Tuning a nanobody against an HPt domain

The target is an HPt domain-containing protein from Lunatimonas, possibly just one domain of it: MESIGRHIDYDKVEEMVEGDEEFRTQLFQAIQVAIRELQDTYAKGIMLKDMDMIRQARHKIKPTLFLFGLETLNRTLSDGKRLMSAGGMDQDFSDHLRSFMGVINELQEELEKFV

The starting nanobody, numbered sequentially along the chain like the target: QVQLVESGGGLVQAGGSLRLSCAVSGRTSGLRTSGWFRQAPGKEREFVAGINWSGSETYVADSAKGRFTISRDNAKNSVYLQMDSLKPEDTALYYCAAARSSDLIGVETDILYAYWGQGTQVTVSS

In silico complex, binder last:
């Protein structure tokens, strides 16, 4: 049965798991942990104006972005990187953080279907 | 889904007390933080207090320190705000909110909270 998700590319996920239900469950549990860690670290980095923390969060999530086809989250993080490179950390990131949290919340709700 | 329902608001004289309750239901397993916010007419919504899901860590805004206490009852899946020594300035619509973030740094910003109740009115008369 095909699944249409807002954020996750389920064709990529199915290619990876090849019908192994236990592996699928473990994979979705792992992405839930990774997304929660990204949320906490990225938001904290912005609030603390800690560019190293932000860079580490972006780097750590990259494999997850590509393996699960998380294009919206990838674009959102790329937008943040451009803002930070152009203006540094002494800016108001409220609009960006609001966008990031919106994407994260939608993704987390999508992931809850597999718990 | 996650549902938050506030209760316990009302009219109280200055110096009085109220206890607000927030019943949390639905898919709560991913929630890590609860908070109370308030909004007075003509003002921006402001943080009042926050508590982690275990109840072991709390944070109260400076305007409410010493007067308000946040707590939770894990068995009832409920969050409480005990409000003592109420002042007319405390008059506001009080919202319960919940987030998936486990880190209380930044809990004062409403941006980090994904789920919100409808609010309960607190009116403090002089």
């Amino acid at each position: 049965m095909e699944s249409i998700g807002r954020h996750i590319d389920y064709d990529k996920v199915e290619e990876m798991v090849e019908g192994d239900e236990e592996f699928r469950t473990q994979l979705f549990q792992a992405i839930q942990v990774a997304i929660r860690e990204l949320q906490d670290t990225y938001a904290k980095g912005i609030m603390l104006k800690d560019m190293d923390m932000i860079r580490q969060a972006r780097h750590k999530i990259k494999p997850t972005l590509f393996l699960f086809g998380l294009e919206t989250l990838n674009r959102t993080l790329s937008d943040g990187k451009r803002l930070m490179s152009a203006g540094g950390m002494d800016q108001d990131f409220s609009d960006h953080l609001r966008s990031f949290m919106g994407v994260i919340n939608e993704l987390q709700e999508e992931l809850e279907k597999f718990v | 889904q996650v549902q938050l329902v506030e209760s316990g608001g009302g009219l109280v004289q200055a110096g009085g007390s109220l206890r607000l309750s927030c019943a949390v239901s639905g898919r709560t397993s991913g929630l890590r933080t609860s908070g109370w916010f308030r909004q007075a007419p003509g003002k921006e919504r402001e943080f009042v207090a926050g508590i982690n899901w275990s109840g072991s860590e709390t944070y109260v805004a400076d305007s409410a320190k010493g007067r308000f206490t946040i707590s939770r009852d894990n068995a009832k899946n409920s969050v409480y705000l005990q409000m003592d020594s109420l002042k007319p300035e405390d008059t506001a619509l009080y919202y319960c909110a919940a987030a998936r973030s486990s880190d209380l740094i930044g809990v004062e910003t409403d941006i980090l909270y994904a789920y919100w109740g409808q609010g309960t009115q607190v009116t403090v008369s002089s």

All structures and binding effects here are computed rather than measured.

The first step is S102H+I105Y, and the variant is predicted to bind about as tightly as the starting design. Both swaps sit in the binder's CDR3 loop. S102 hydrogen-bonds to the target's D40, including through the backbone, whereas histidine only rests against it. The binder's I105 touches the target's K44, and tyrosine extends that contact to M47 and L48. A loss and a gain may be cancelling. The starting design stays as the reference, the best so far, on which each step builds.

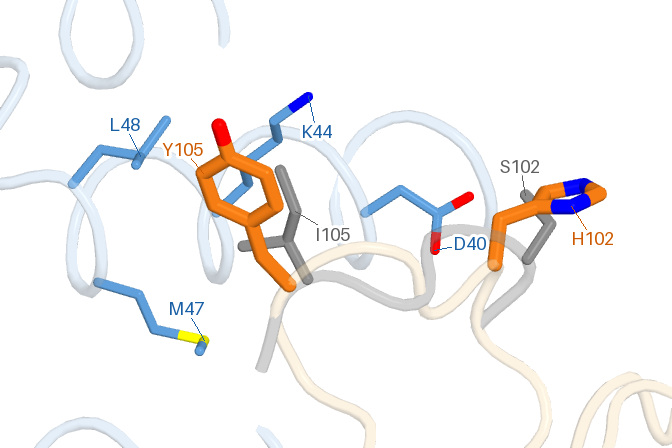
S102H+I105Y beside the target's D40, K44, M47 and L48, with old side chains gray, new ones orange and target residues blue. In every panel, a dashed line is a polar contact in that particular model; the text goes by what most predictions agree on, which may be fewer bonds.

With I111A+L112Y, the complex is predicted to form less readily. In CDR3, I111 lies against the target's S94, L97 and R98, and L112 against its M101. The variant has no reliable docked position, so its contacts are unknown. Shrinking one greasy side chain while enlarging its neighbor plausibly spoils the fit, and both swaps are dropped.

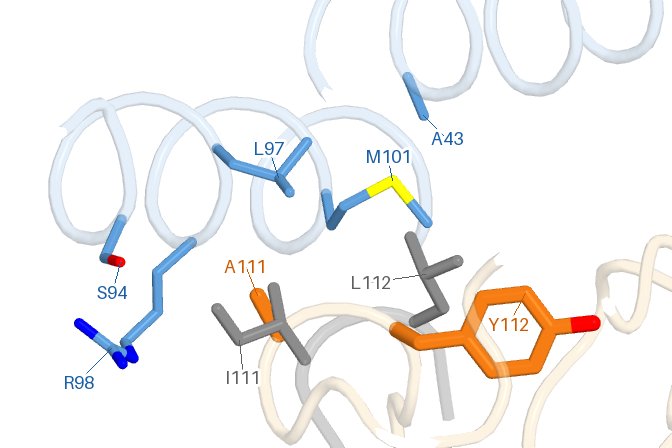
I111A+L112Y near the target's S94, L97, R98 and M101.

The L112F+Y115G variant's engagement with the target likely fades. A rigid ring replaces the leucine beside the target's M101, and glycine removes the CDR3 tyrosine's hydrogen bond to the target's E109. Either could be why the model cannot settle on a pose. The reference stands.

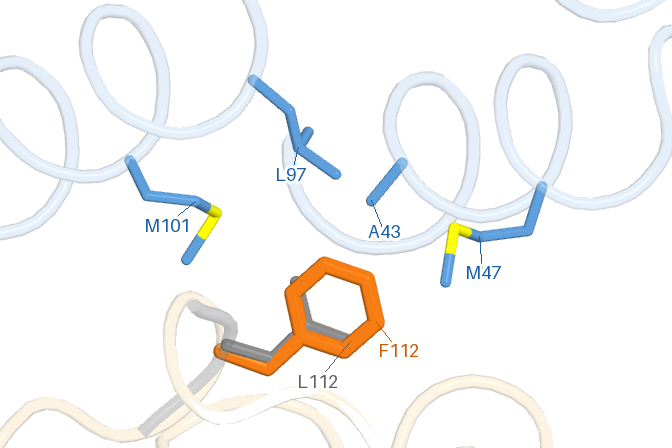
L112F, laid onto the reference's pose, near the target's M47, L97 and M101.

S101N+L112Y likely disfavors complex formation. The binder's S101, in CDR3, hydrogen-bonds to the target's D40, and although asparagine could do so in principle, no dependable pose emerges. Every ring tried at binder position 112 has now accompanied a setback, though always with another swap. We keep serine and leucine.

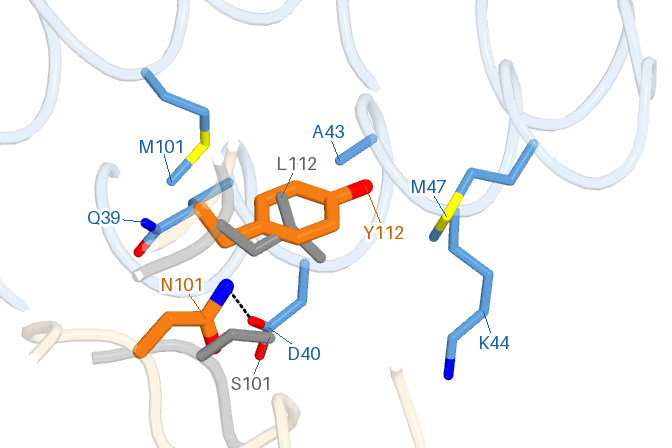
S101N+L112Y near the target's Q39, D40, A43 and M101.

After S102R+T109I, the predicted affinity is lower. Arginine looks like a natural partner for the target's acidic D40, but may be too long to reproduce serine's close hydrogen bonds. Isoleucine replaces a CDR3 threonine that touches the target's M47. With the docking uncertain, neither can be singled out, and neither is kept.

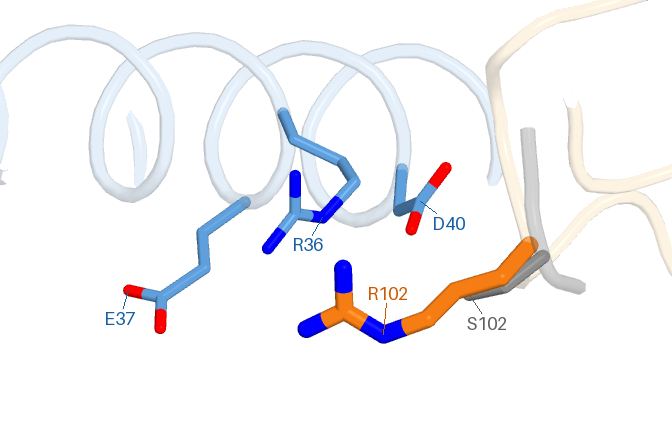
S102R, laid onto the reference's pose, near the target's R36, E37 and D40.

What R100I+I111D does, basically, is reduce predicted binding. R100, in CDR3, leans on the target's Q108 and forms a salt bridge with its E112, which isoleucine cannot do. Aspartate puts a charge next to the target's oily L97, probably at a cost. The variant cannot be placed reliably, and we set it aside.

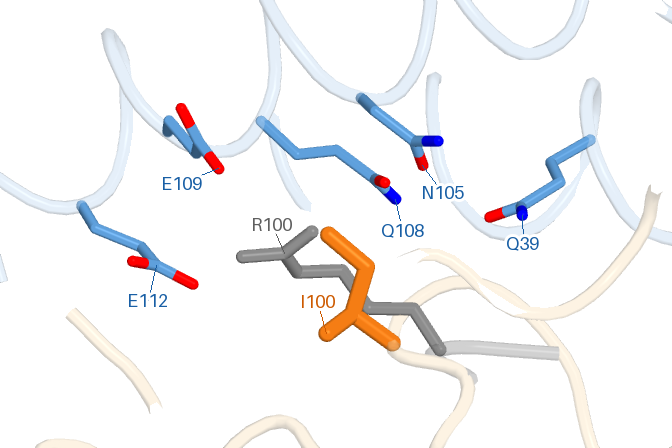
R100I, laid onto the reference's pose, near the target's Q108, E109 and E112.

With R100Y alone, the binder is predicted to hold the target more tightly. Tyrosine gives up the salt bridge, keeps the contact with the target's Q108 and adds a backbone hydrogen bond to its R36. In the binder's CDR1, S29 now hydrogen-bonds to the target's E112, and G30 makes backbone hydrogen bonds to R36 and E112. The binder's I111 loses touch with S94, and its Y115 loses the bond to E109, but the closer seating of CDR1 seems to outweigh that. This becomes the reference.

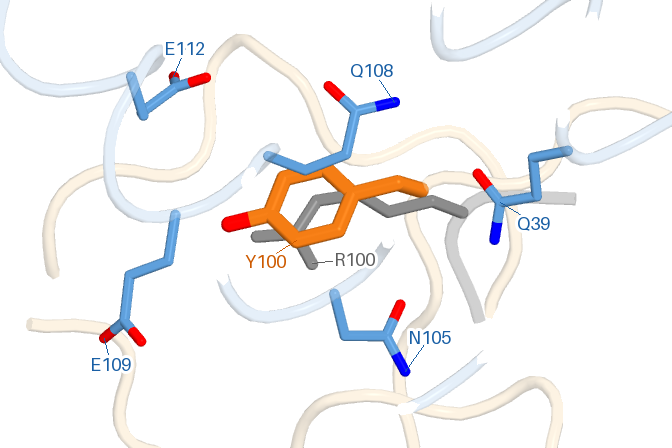
R100Y near the target's Q39, N105, Q108, E109 and E112.

Upon R27Y+Y113D, the modelled complex forms much less readily. R27, in CDR1, lies along the target's E112 and K113, while the binder's Y113, in CDR3, only grazes N105. No trustworthy pose remains. Removing a positive charge and adding a negative one may suit this glutamate-rich stretch of the target poorly, or Y113 may support its own loop. Both swaps are discarded.

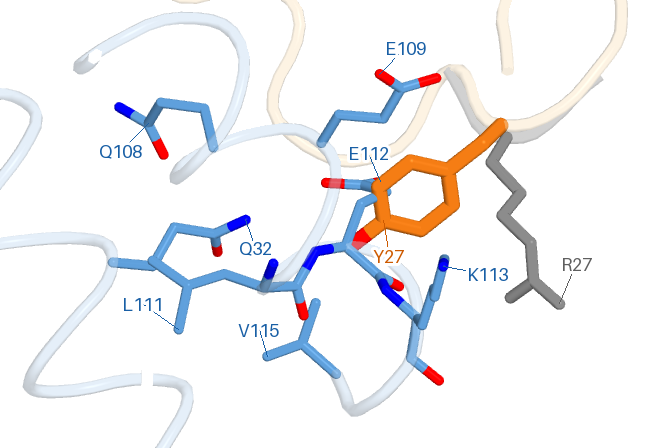
R27Y, laid onto the reference's pose, near the target's E109, E112 and K113.

The Y100E+G106S variant's engagement likely fades sharply, and it too is discarded. Glutamate replaces the ring lying against the target's Q108 with a negative charge near E109 and E112, so repulsion is a reasonable guess. But G106, which just brushes the target's M47, may give CDR3 flexibility it needs, and there is no clear pose to decide between these explanations.

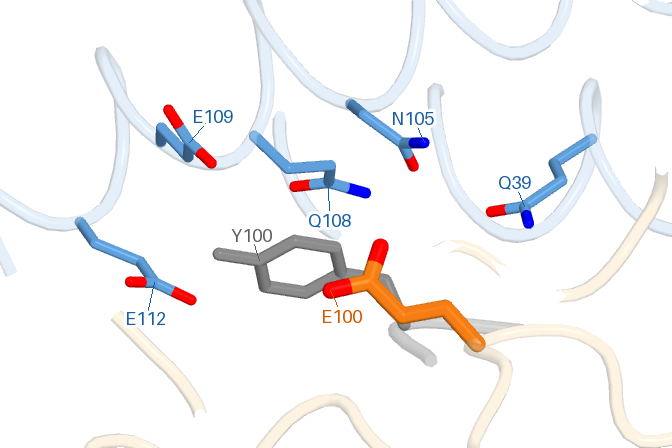
Y100E near the target's Q108, E109 and E112.

Y115R likely disfavors complex formation, and strongly. In the reference, the binder's Y115 rests against the target's E109. Arginine offers a complementary charge, yet the model finds no convincing placement. Since this swap comes alone, it suggests that the ring supplies something a charge cannot replace. Tyrosine stays.

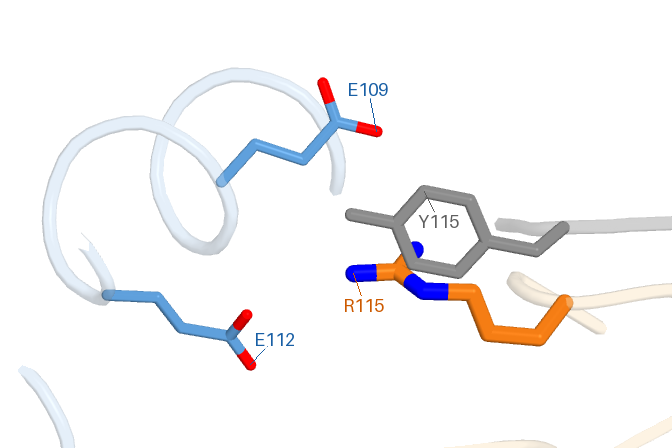
Y115R beside the target's E109 and E112.

After S101Y+I105Y, the predicted affinity is much higher. The binder's Y101 trades serine's hydrogen bond to D40 for broad contact with the target's Q39, D40 and A43. Its Y105 again spreads from K44 to M47 and L48. Elsewhere, the binder's Y100 reaches E112, D103 lies against K44, and Y115 regains its hydrogen bond to E109. Flat rings seem well suited to covering this helix face, and unlike in the first step, S102 is left in place. Neither swap is tested alone, so they share the credit and enter the reference together.

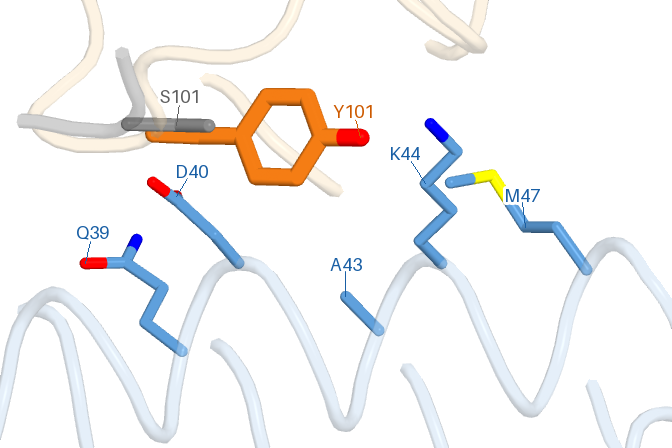
S101Y near the target's Q39, D40, A43, K44 and M47.

What I111W does, basically, is cut predicted binding sharply. Tryptophan touches the same target residues as isoleucine: L97, R98 and M101. The losses are elsewhere, as the binder's Y100 leaves N105, Y101 leaves A43, and Y115 stops hydrogen-bonding to E109. The bulky ring may be levering the loop out of position, so isoleucine remains.

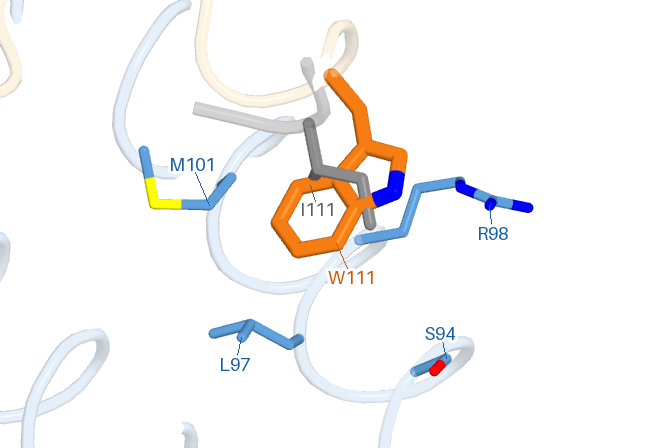
I111W against the target's S94, L97, R98 and M101.

With G30Q+Y101L, the binder is predicted to hold the target far more loosely. In CDR1, glutamine keeps glycine's backbone hydrogen bond to the target's R36, adds another bond to it and touches Q32, but its backbone bond to E112 gives way to simple contact. Leucine still meets the target's Q39 and D40 but misses A43. The binder's D103 and Y115 lose packing against K44 and E109, while Y100 bonds to R36 and L112 reaches L97. Such mixed changes do not fully explain so large a drop. The reference is unchanged.

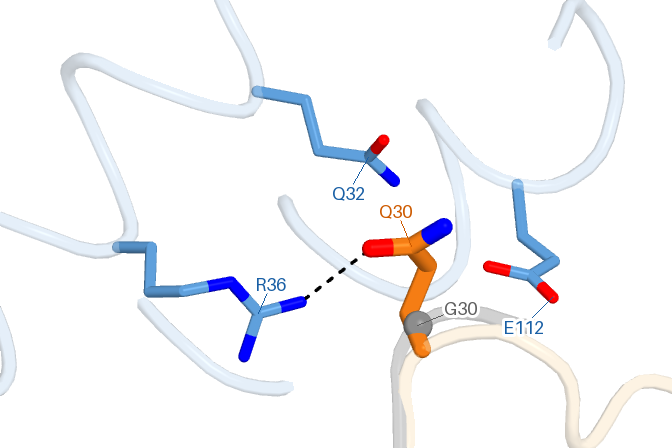
G30Q near the target's Q32, R36 and E112.

Upon Y105L+Y115R, the complex is predicted to form less readily. Leucine keeps the target's K44 and L48 but loses M47, as does the binder's L112. This time R115 does form a salt bridge with the target's E109, replacing tyrosine's hydrogen bond and packing, and the binder's Y100 also reaches E109. The new charge pair apparently cannot make up for two missing rings, so both tyrosines stay.

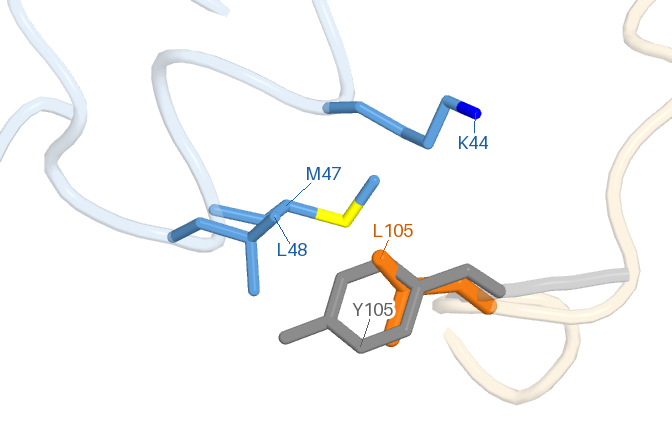
Y105L beside the target's K44, M47 and L48.

The L104W+T109N variant's engagement with the target likely intensifies. Neither leucine nor tryptophan at CDR3 position 104 makes steady contact. The binder's T109 only skims the target's M47, and asparagine skims M47 and L97. The one clear addition is the binder's D103 settling against D40. These contacts hardly explain the gain, which might come from the loop's own shape. Both swaps are kept.

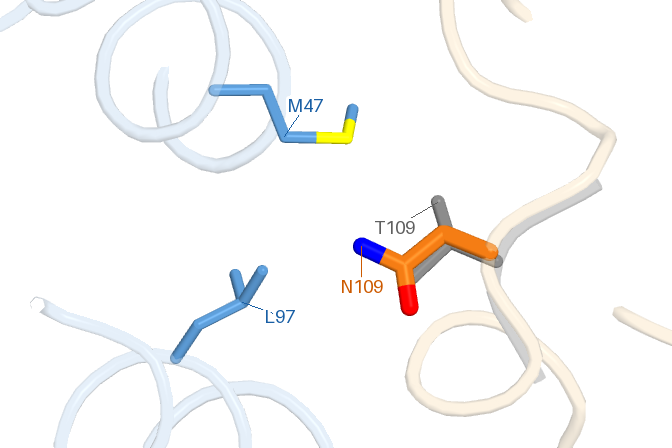
T109N near the target's M47 and L97.

That last variant is the best overall. It carries R100Y+S101Y+L104W+I105Y+T109N, has a confidently modelled interface, and is predicted to bind far better than the start: QVQLVESGGGLVQAGGSLRLSCAVSGRTSGLRTSGWFRQAPGKEREFVAGINWSGSETYVADSAKGRFTISRDNAKNSVYLQMDSLKPEDTALYYCAAAYYSDWYGVENDILYAYWGQGTQVTVSS

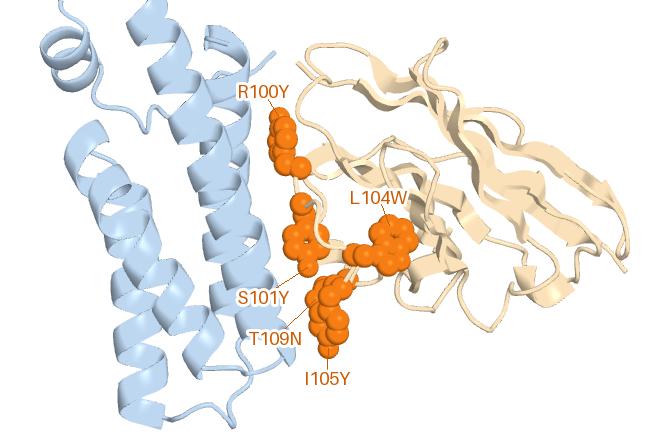
The final complex, with the target pale blue, the binder pale orange and side chains that differ from the start as orange spheres.

For this helical surface, the predictions favor a CDR3 rich in tyrosine: binder position 100 against the target's N105 and Q108, 101 over Q39, D40 and A43, 105 over K44, M47 and L48, and 115 at E109. Among these rings, they favor small polar anchors, with the binder's S102 hydrogen-bonding to D40 and its D103 pairing with K44. The target's patch around L97 and M101 seems to prefer medium, branched hydrophobic side chains, the binder's I111 and L112. In CDR1, the favored design keeps R27, S29 and G30 close to the target's E112, with G30 also bonding to R36.

The clearest things to avoid, according to the predictions, are tryptophan at binder position 111 and arginine at 115. Rings at 112, alanine or aspartate at 111, glutamate at 100 and leucine at 101 or 105 also look unfavorable, though each was tried only with another swap. Overall, the models tend to reward a well-fitting ring more than an opposite charge placed beside a target glutamate.